Fitting a nanobody to a STAS domain

A surface that mixes greasy and polar groups poses a chemical problem: a binder must cover the hydrocarbon without stranding polar atoms away from water. Our target, a STAS domain-containing protein from Micromonosporaceae, offers such a surface, formed by helices and adjoining loops. Every structure and binding outcome here is computed, and none is measured.

Target sequence: MSAVQVEVTGELDLATAPALLEQVRTTLAGRPDAIVLDLTGVTFCDSSGINALVDAHTLAGAGGTTLRVTNPQRITRRALEITGVLPLLTGA

Starting nanobody: QVQLQESGGGLVQAGGSLRLSCAASGNLSSIDFMGWYRQAPGKEREFVAGILYSYTVYADSVKGRFTISRDNAKNTVYLQMNSLKPEDTAVYYCAAFDFEDMTDYWGQGTQVTVSS

Here is the predicted structure of the unmutated complex.
């Protein structure tokens, strides 16, 4: 019945992916209608980071929660675009 | 430092099939994404399909008809295109992304032409 905003900061990579997924899992316990990951503070995102975002989207969707991202900065946006996942994660 | 070579394009009748290949060479240690884009004359280049680890993603226009796969031993990505339509006519480009320096790499493209 509601959307939950989650601020994500720093690097999204192999070392930080578990913490992101745990935060998403914790947020899903509230059974929100949507989760919006605000990527304004994300300074780096590699293949493990993108994989974590896709896993989070899948995990949320399995329980009926829509997961979206907003505000990917230039480098992160480029990585999401080239890998084809930006439309999936932004709902476009 | 990464070279991509597409092959497998050609002329095919509507309803037919083609299999595109993209062989990668060079320093592939940071290349975790490979995929396919296409560009028809006068149009923007558009995403077709991609593979990142075991995750695959497809453009809506090709879901159910195209399948992407990877042979890691050969550093080669394939695009199996079934049920081809005239609107699939385009130059198909292989793409790779190096996450260490955030650089995209592109092949020279291979023409696919689907006739009625």
């Amino acid at each position: 019945m509601s959307a939950v905003q989650v601020e994500v900061t720093g690097e999204l990579d192999l070392a930080t992916a578990p913490a992101l997924l745990e935060q998403v899992r914790t947020t899903l316990a509230g059974r929100p209608d949507a989760i919006v990951l605000d990527l304004t503070g994300v300074t780096f995102c590699d293949s493990s980071g993108i994989n974590a975002l896709v896993d989070a989207h899948t995990l949320a969707g399995a329980g009926g929660t829509t997961l979206r991202v907003t505000n990917p900065q230039r480098i992160t946006r480029r990585a999401l675009e080239i890998t084809g996942v930006l439309p999936l994660l932004t709902g476009a | 430092q990464v070279q991509l070579q597409e092959s497998g394009g050609g002329l095919v009748q509507a309803g037919g099939s083609l299999r595109l290949s993209c062989a990668a060479s060079g320093n592939l240690s940071s290349i975790d994404f490979m995929g396919w884009y296409r560009q028809a004359p006068g149009k923007e280049r558009e995403f077709v399909a991609g593979i990142l680890y075991s995750y695959t993603v497809y453009a809506d226009s090709v879901k159910g008809r195209f399948t992407i796969s990877r042979d890691n031993a050969k550093n080669t990505v394939y695009l199996q295109m079934n049920s081809l339509k005239p609107e699939d006519t385009a130059v198909y480009y292989c793409a790779a992304f190096d996450f260490e320096d955030m650089t995209d790499y592109w092949g020279q493209g291979t023409q696919v032409t689907v006739s009625s």

Numbering runs sequentially along each chain, not by an antibody scheme. Each step mutates the baseline, the best design so far.

Step 1. Asp32→Glu lengthens a CDR1 residue that touches and hydrogen-bonds to target Ser47. The binder bearing it is predicted to engage the target about as tightly as the baseline does. Glutamate keeps both interactions, so the extra methylene appears to add little. Asp32 stays.

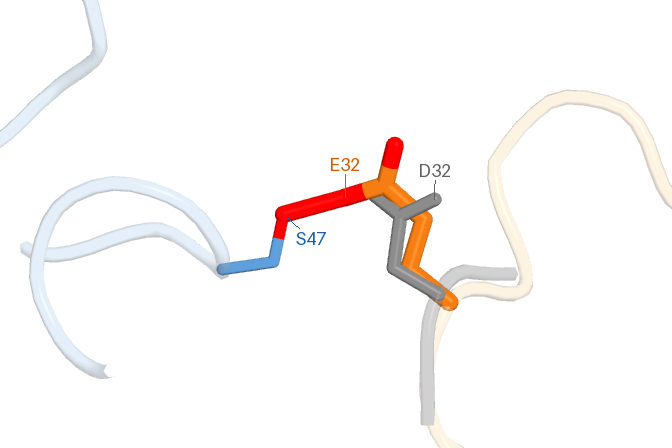
Asp32→Glu beside target Ser47, with the old side chain gray, the new one orange and the target blue. Here and below, any dashes link polar atoms that lie close in one sampled model; some don't hold up in repeat predictions, and the text doesn't count them.

Step 2. Tyr55→Leu replaces a CDR2 ring lying against target Val54. On this prediction, the mutation would make binding stronger. Leucine touches the same valine, and its branched aliphatic shape may suit that helical surface better. Leu55 joins the baseline.

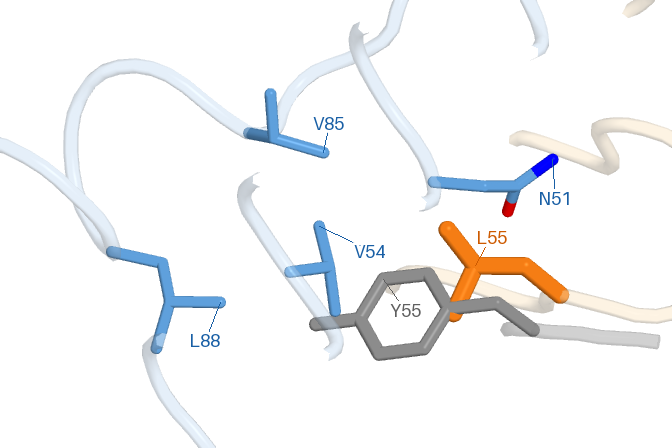
Tyr55→Leu with target Asn51, Val54, Val85 and Leu88.

Step 3. Phe33→His alters a CDR1 ring resting on target Ile82 and Thr83. Predicted affinity decreases relative to the baseline. Histidine keeps both neighbors, but its polar ring probably suits them less well. Although binder Phe99 gains target Ala79, binder Phe97 loses it, Met102 leaves target Phe44, and Tyr37 loses its hydrogen bond to the target's Glu81 backbone. Phe33 stays.

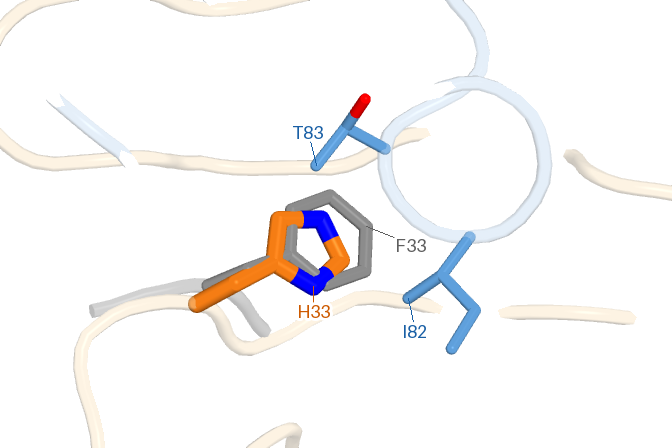
Phe33→His with target Ile82 and Thr83.

Step 4. Phe99→Val shrinks a CDR3 residue that spans target Asp46, Ser47 and Ile50. In terms of predicted binding, this is a large setback from the baseline. The variant has no reliable modelled placement, so its contacts are unknown. Valine is plausibly too short to fill the ring's space, and Phe99 stays.

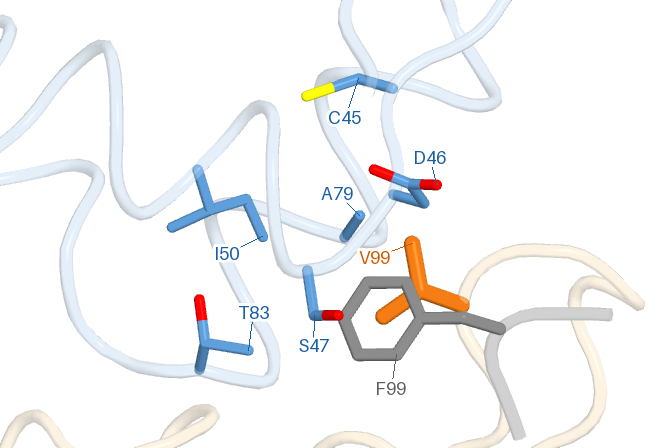
Phe99→Val laid onto the baseline's pose, near target Asp46, Ser47, Ile50 and Ala79.

Step 5. Phe99→His sets a different ring at the position facing target Asp46, Ser47 and Ile50. Once it is introduced, the nanobody is expected to become a much weaker binder. Again the complex is too uncertain to interpret. Together with valine, this suggests a need for both size and hydrophobicity, so Phe99 remains.

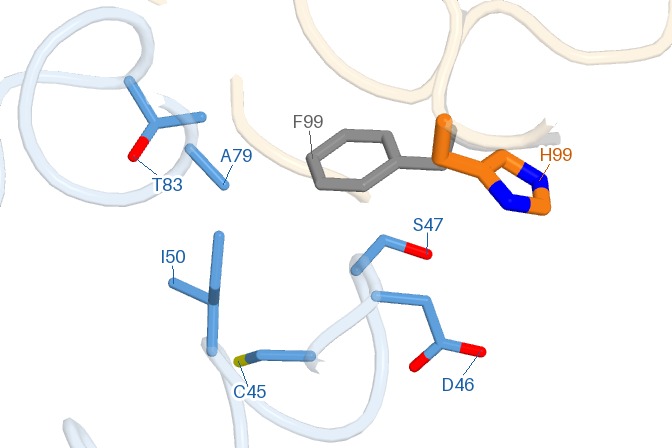
Phe99→His laid onto the baseline's pose, near target Asp46, Ser47, Ile50 and Thr83.

Step 6. Tyr53→Trp enlarges a CDR2 residue that lies against target Ser47 and hydrogen-bonds to it. Should it be adopted, the target is predicted to be held far more weakly. No dependable binding arrangement emerges, though the bulky indole may crowd this polar stretch of helix. Tyr53 stays.

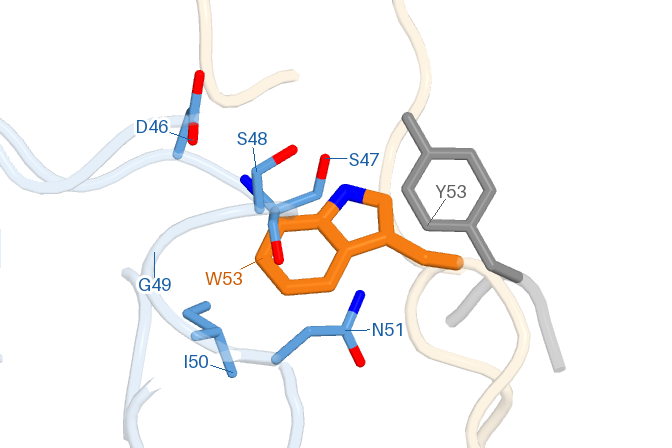
Tyr53→Trp laid onto the baseline's pose, near target Ser47, Ser48 and Asn51.

Step 7. Asp104→Gln neutralizes a CDR3 residue that forms a salt bridge with target Arg78. This binder is modelled to engage the target about as tightly as the baseline does. Glutamine gives up the bridge and touches target Ile82, which binder Tyr37 and Trp106 cease to pack against. Gains and losses may cancel, and Asp104 stays.

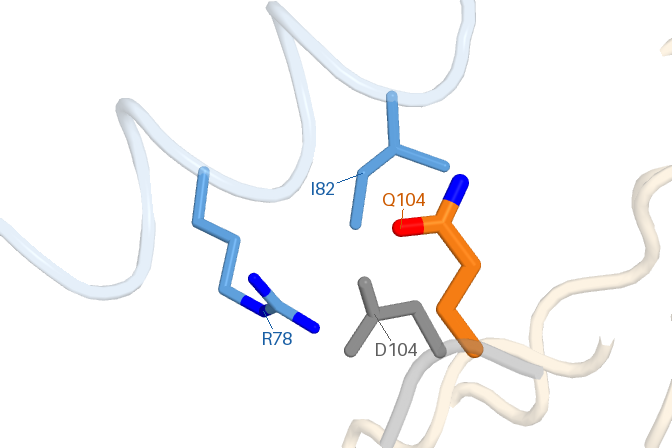
Asp104→Gln with target Arg78 and Ile82.

Step 8. Asp32→Asn removes the charge from the residue that touches and hydrogen-bonds to target Ser47. On this prediction, binding would be weaker. Asparagine still meets the serine but loses the hydrogen bond, perhaps with nothing to compensate. Asp32 is retained.

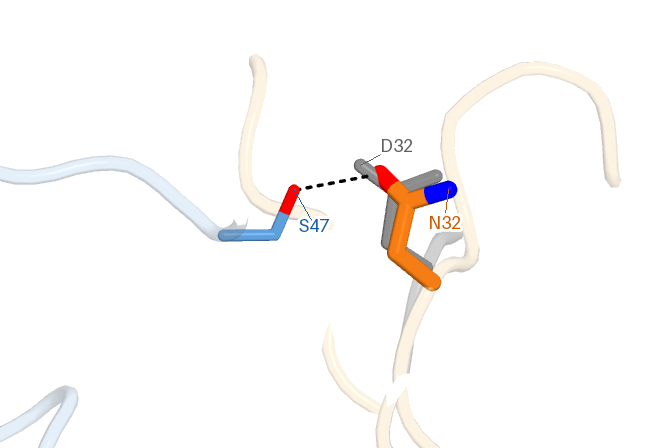
Asp32→Asn beside target Ser47.

Step 9. Asp104→Glu lengthens the acid paired with target Arg78. With the baseline as reference, computed affinity increases. Glutamate keeps the salt bridge and also nestles against Arg78 and target Ile82. Since glutamine offers similar length without a gain, reach and charge together are the likely explanation. Glu104 is carried forward.

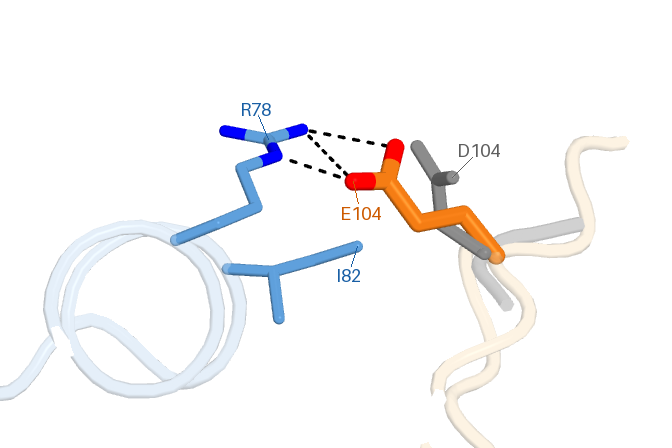
Asp104→Glu with target Arg78 and Ile82.

Step 10. Tyr53→Asp puts a small acid in place of the ring that hydrogen-bonds to target Ser47 and, in this baseline, contacts both Ser47 and Asn51. For predicted binding, this is an improvement. Aspartate hydrogen-bonds to Asn51, while binder Leu52 gains target Thr83. A compact acceptor seems to suit this polar spot better than either large ring. Asp53 enters the baseline.

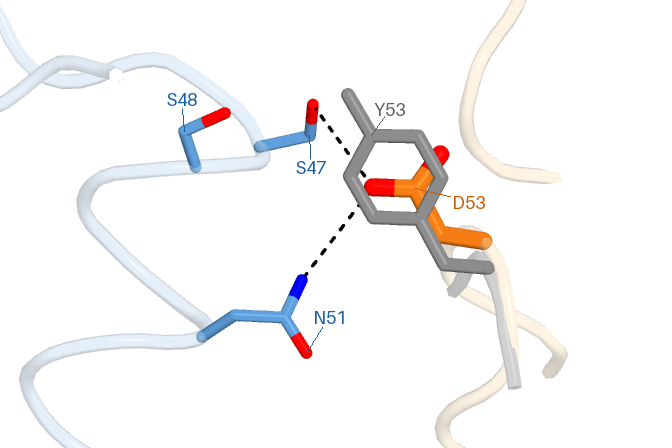
Tyr53→Asp with target Ser47, Ser48 and Asn51.

Step 11. Leu52→Asn changes a CDR2 residue seated against target Ser47, Ile50 and Thr83. With it, the nanobody is predicted to become a far weaker binder. Asparagine trades that packing for hydrogen bonds to Ser47 and target Asn51. Binder Ser54 also bonds to Asn51, and binder Val57 reaches target Val85. New hydrogen bonds must compete with water and apparently cannot repay the lost nonpolar contact. Leu52 stays.

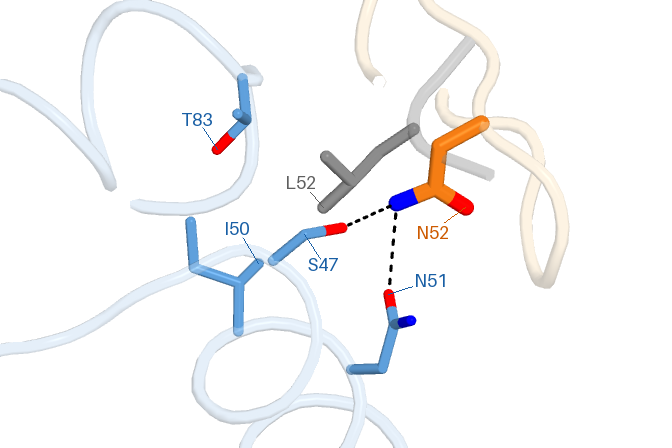
Leu52→Asn with target Ser47, Ile50, Asn51 and Thr83.

Step 12. Leu55→Gly removes the side chain that covers target Val54. Should it be adopted, the modelled hold on the target will be much weaker. Glycine makes no lasting contact. Binder Ser54 now touches and hydrogen-bonds to target Asn51, but binder Leu52 loses target Ser47 and Ile50. Leu55 thus may help seat the whole loop, and it stays.

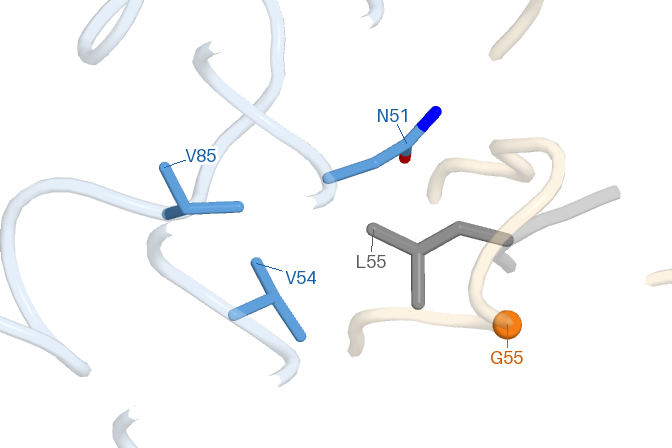
Leu55→Gly with target Asn51, Val54 and Val85.

Step 13. Asp32→His puts an imidazole where the acid touches and hydrogen-bonds to target Ser47. The binder bearing it is expected to engage the target more tightly than the baseline does. Histidine touches the serine without that bond, and binder Leu52 loses target Thr83. The contacts do not explain the gain, since asparagine also loses the bond and fares worse. His32 is carried forward.

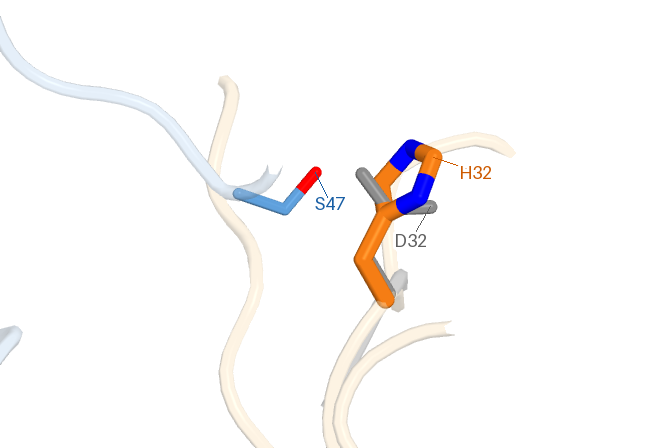
Asp32→His beside target Ser47.

Step 14. Leu28→Thr changes a CDR1 residue that has no persistent contact with the target. On this prediction, binding would be essentially no different. Threonine likewise stays clear of the interface, which probably explains the indifference. Leu28 remains.

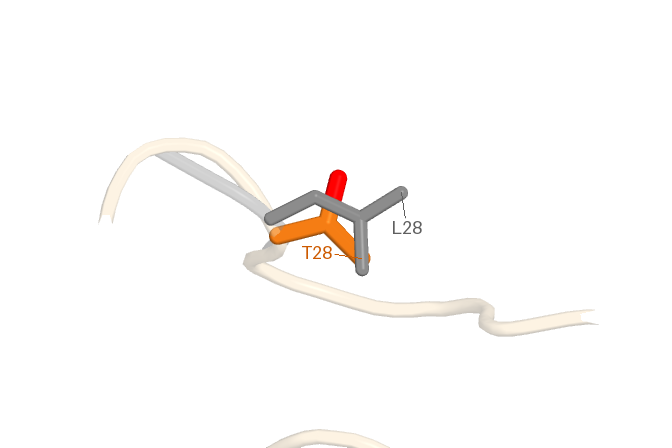
Leu28→Thr, with no target residue close enough to be drawn.

Step 15. Leu55→Phe places a ring at the position touching target Val54. Predicted affinity decreases relative to the baseline. Phenylalanine keeps the contact but, like tyrosine, does less well than leucine. Shape, rather than tyrosine's hydroxyl alone, is therefore the likely issue. Leu55 stays.

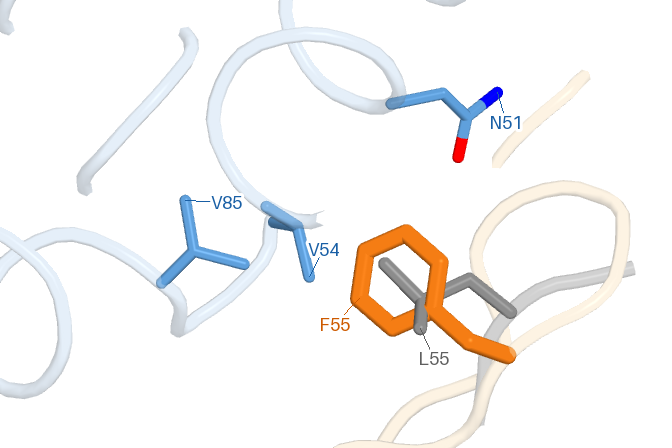
Leu55→Phe with target Asn51, Val54 and Val85.

Step 16. Asp53→Thr replaces an acid that now hydrogen-bonds to both target Ser47 and Asn51. In terms of predicted binding, this is a step backward. Threonine only grazes the two residues, suggesting that a small polar side chain is not enough without the carboxylate's reach and accepting oxygens. Asp53 stays.

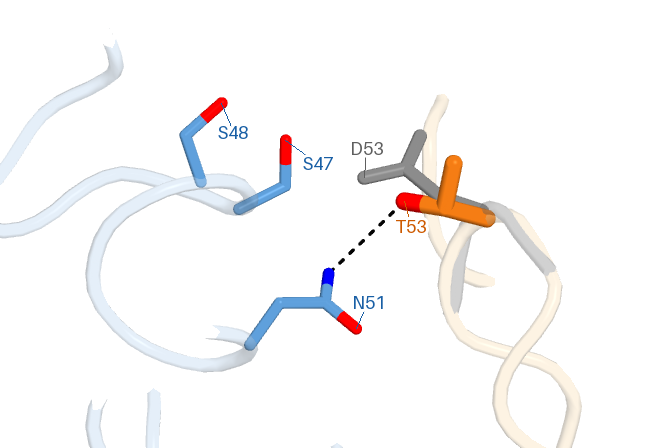
Asp53→Thr with target Ser47, Ser48 and Asn51.

The best design overall is the baseline from step 13, carrying Asp32→His/Tyr53→Asp/Tyr55→Leu/Asp104→Glu. It is predicted to bind far better than the starting nanobody, and its interface is modelled with confidence.

Final sequence: QVQLQESGGGLVQAGGSLRLSCAASGNLSSIHFMGWYRQAPGKEREFVAGILDSLTVYADSVKGRFTISRDNAKNTVYLQMNSLKPEDTAVYYCAAFDFEDMTEYWGQGTQVTVSS

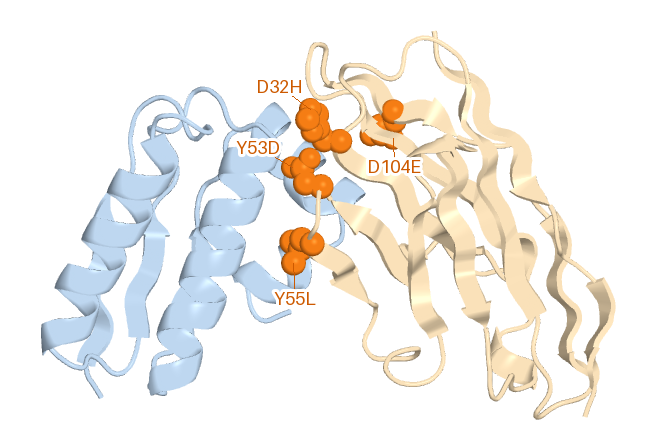
The final complex, with the target pale blue, the binder pale orange and the side chains that differ from the start as orange spheres.

The predictions favor a hydrophobic center: binder Phe99 and Leu52 against target Ser47 and Ile50, Phe33 against target Ile82 and Thr83, and the aliphatic Leu55 on target Val54. Binder Tyr37, Phe47, Phe97, Met102 and Trp106 add further packing, though their roles are untested by mutation.

At the polar sites, the predictions favor Asp53 to hydrogen-bond with target Ser47 and Asn51, and the longer acid Glu104 to pair with target Arg78 while touching Ile82. Histidine does best at binder position 32, for reasons that remain unclear. They disfavor the polar replacements tried at binder positions 33, 52 and 99, shrinking 99, tryptophan or threonine at 53, and glycine or a ring at 55. Above all, they caution against trading nonpolar packing for extra hydrogen bonds.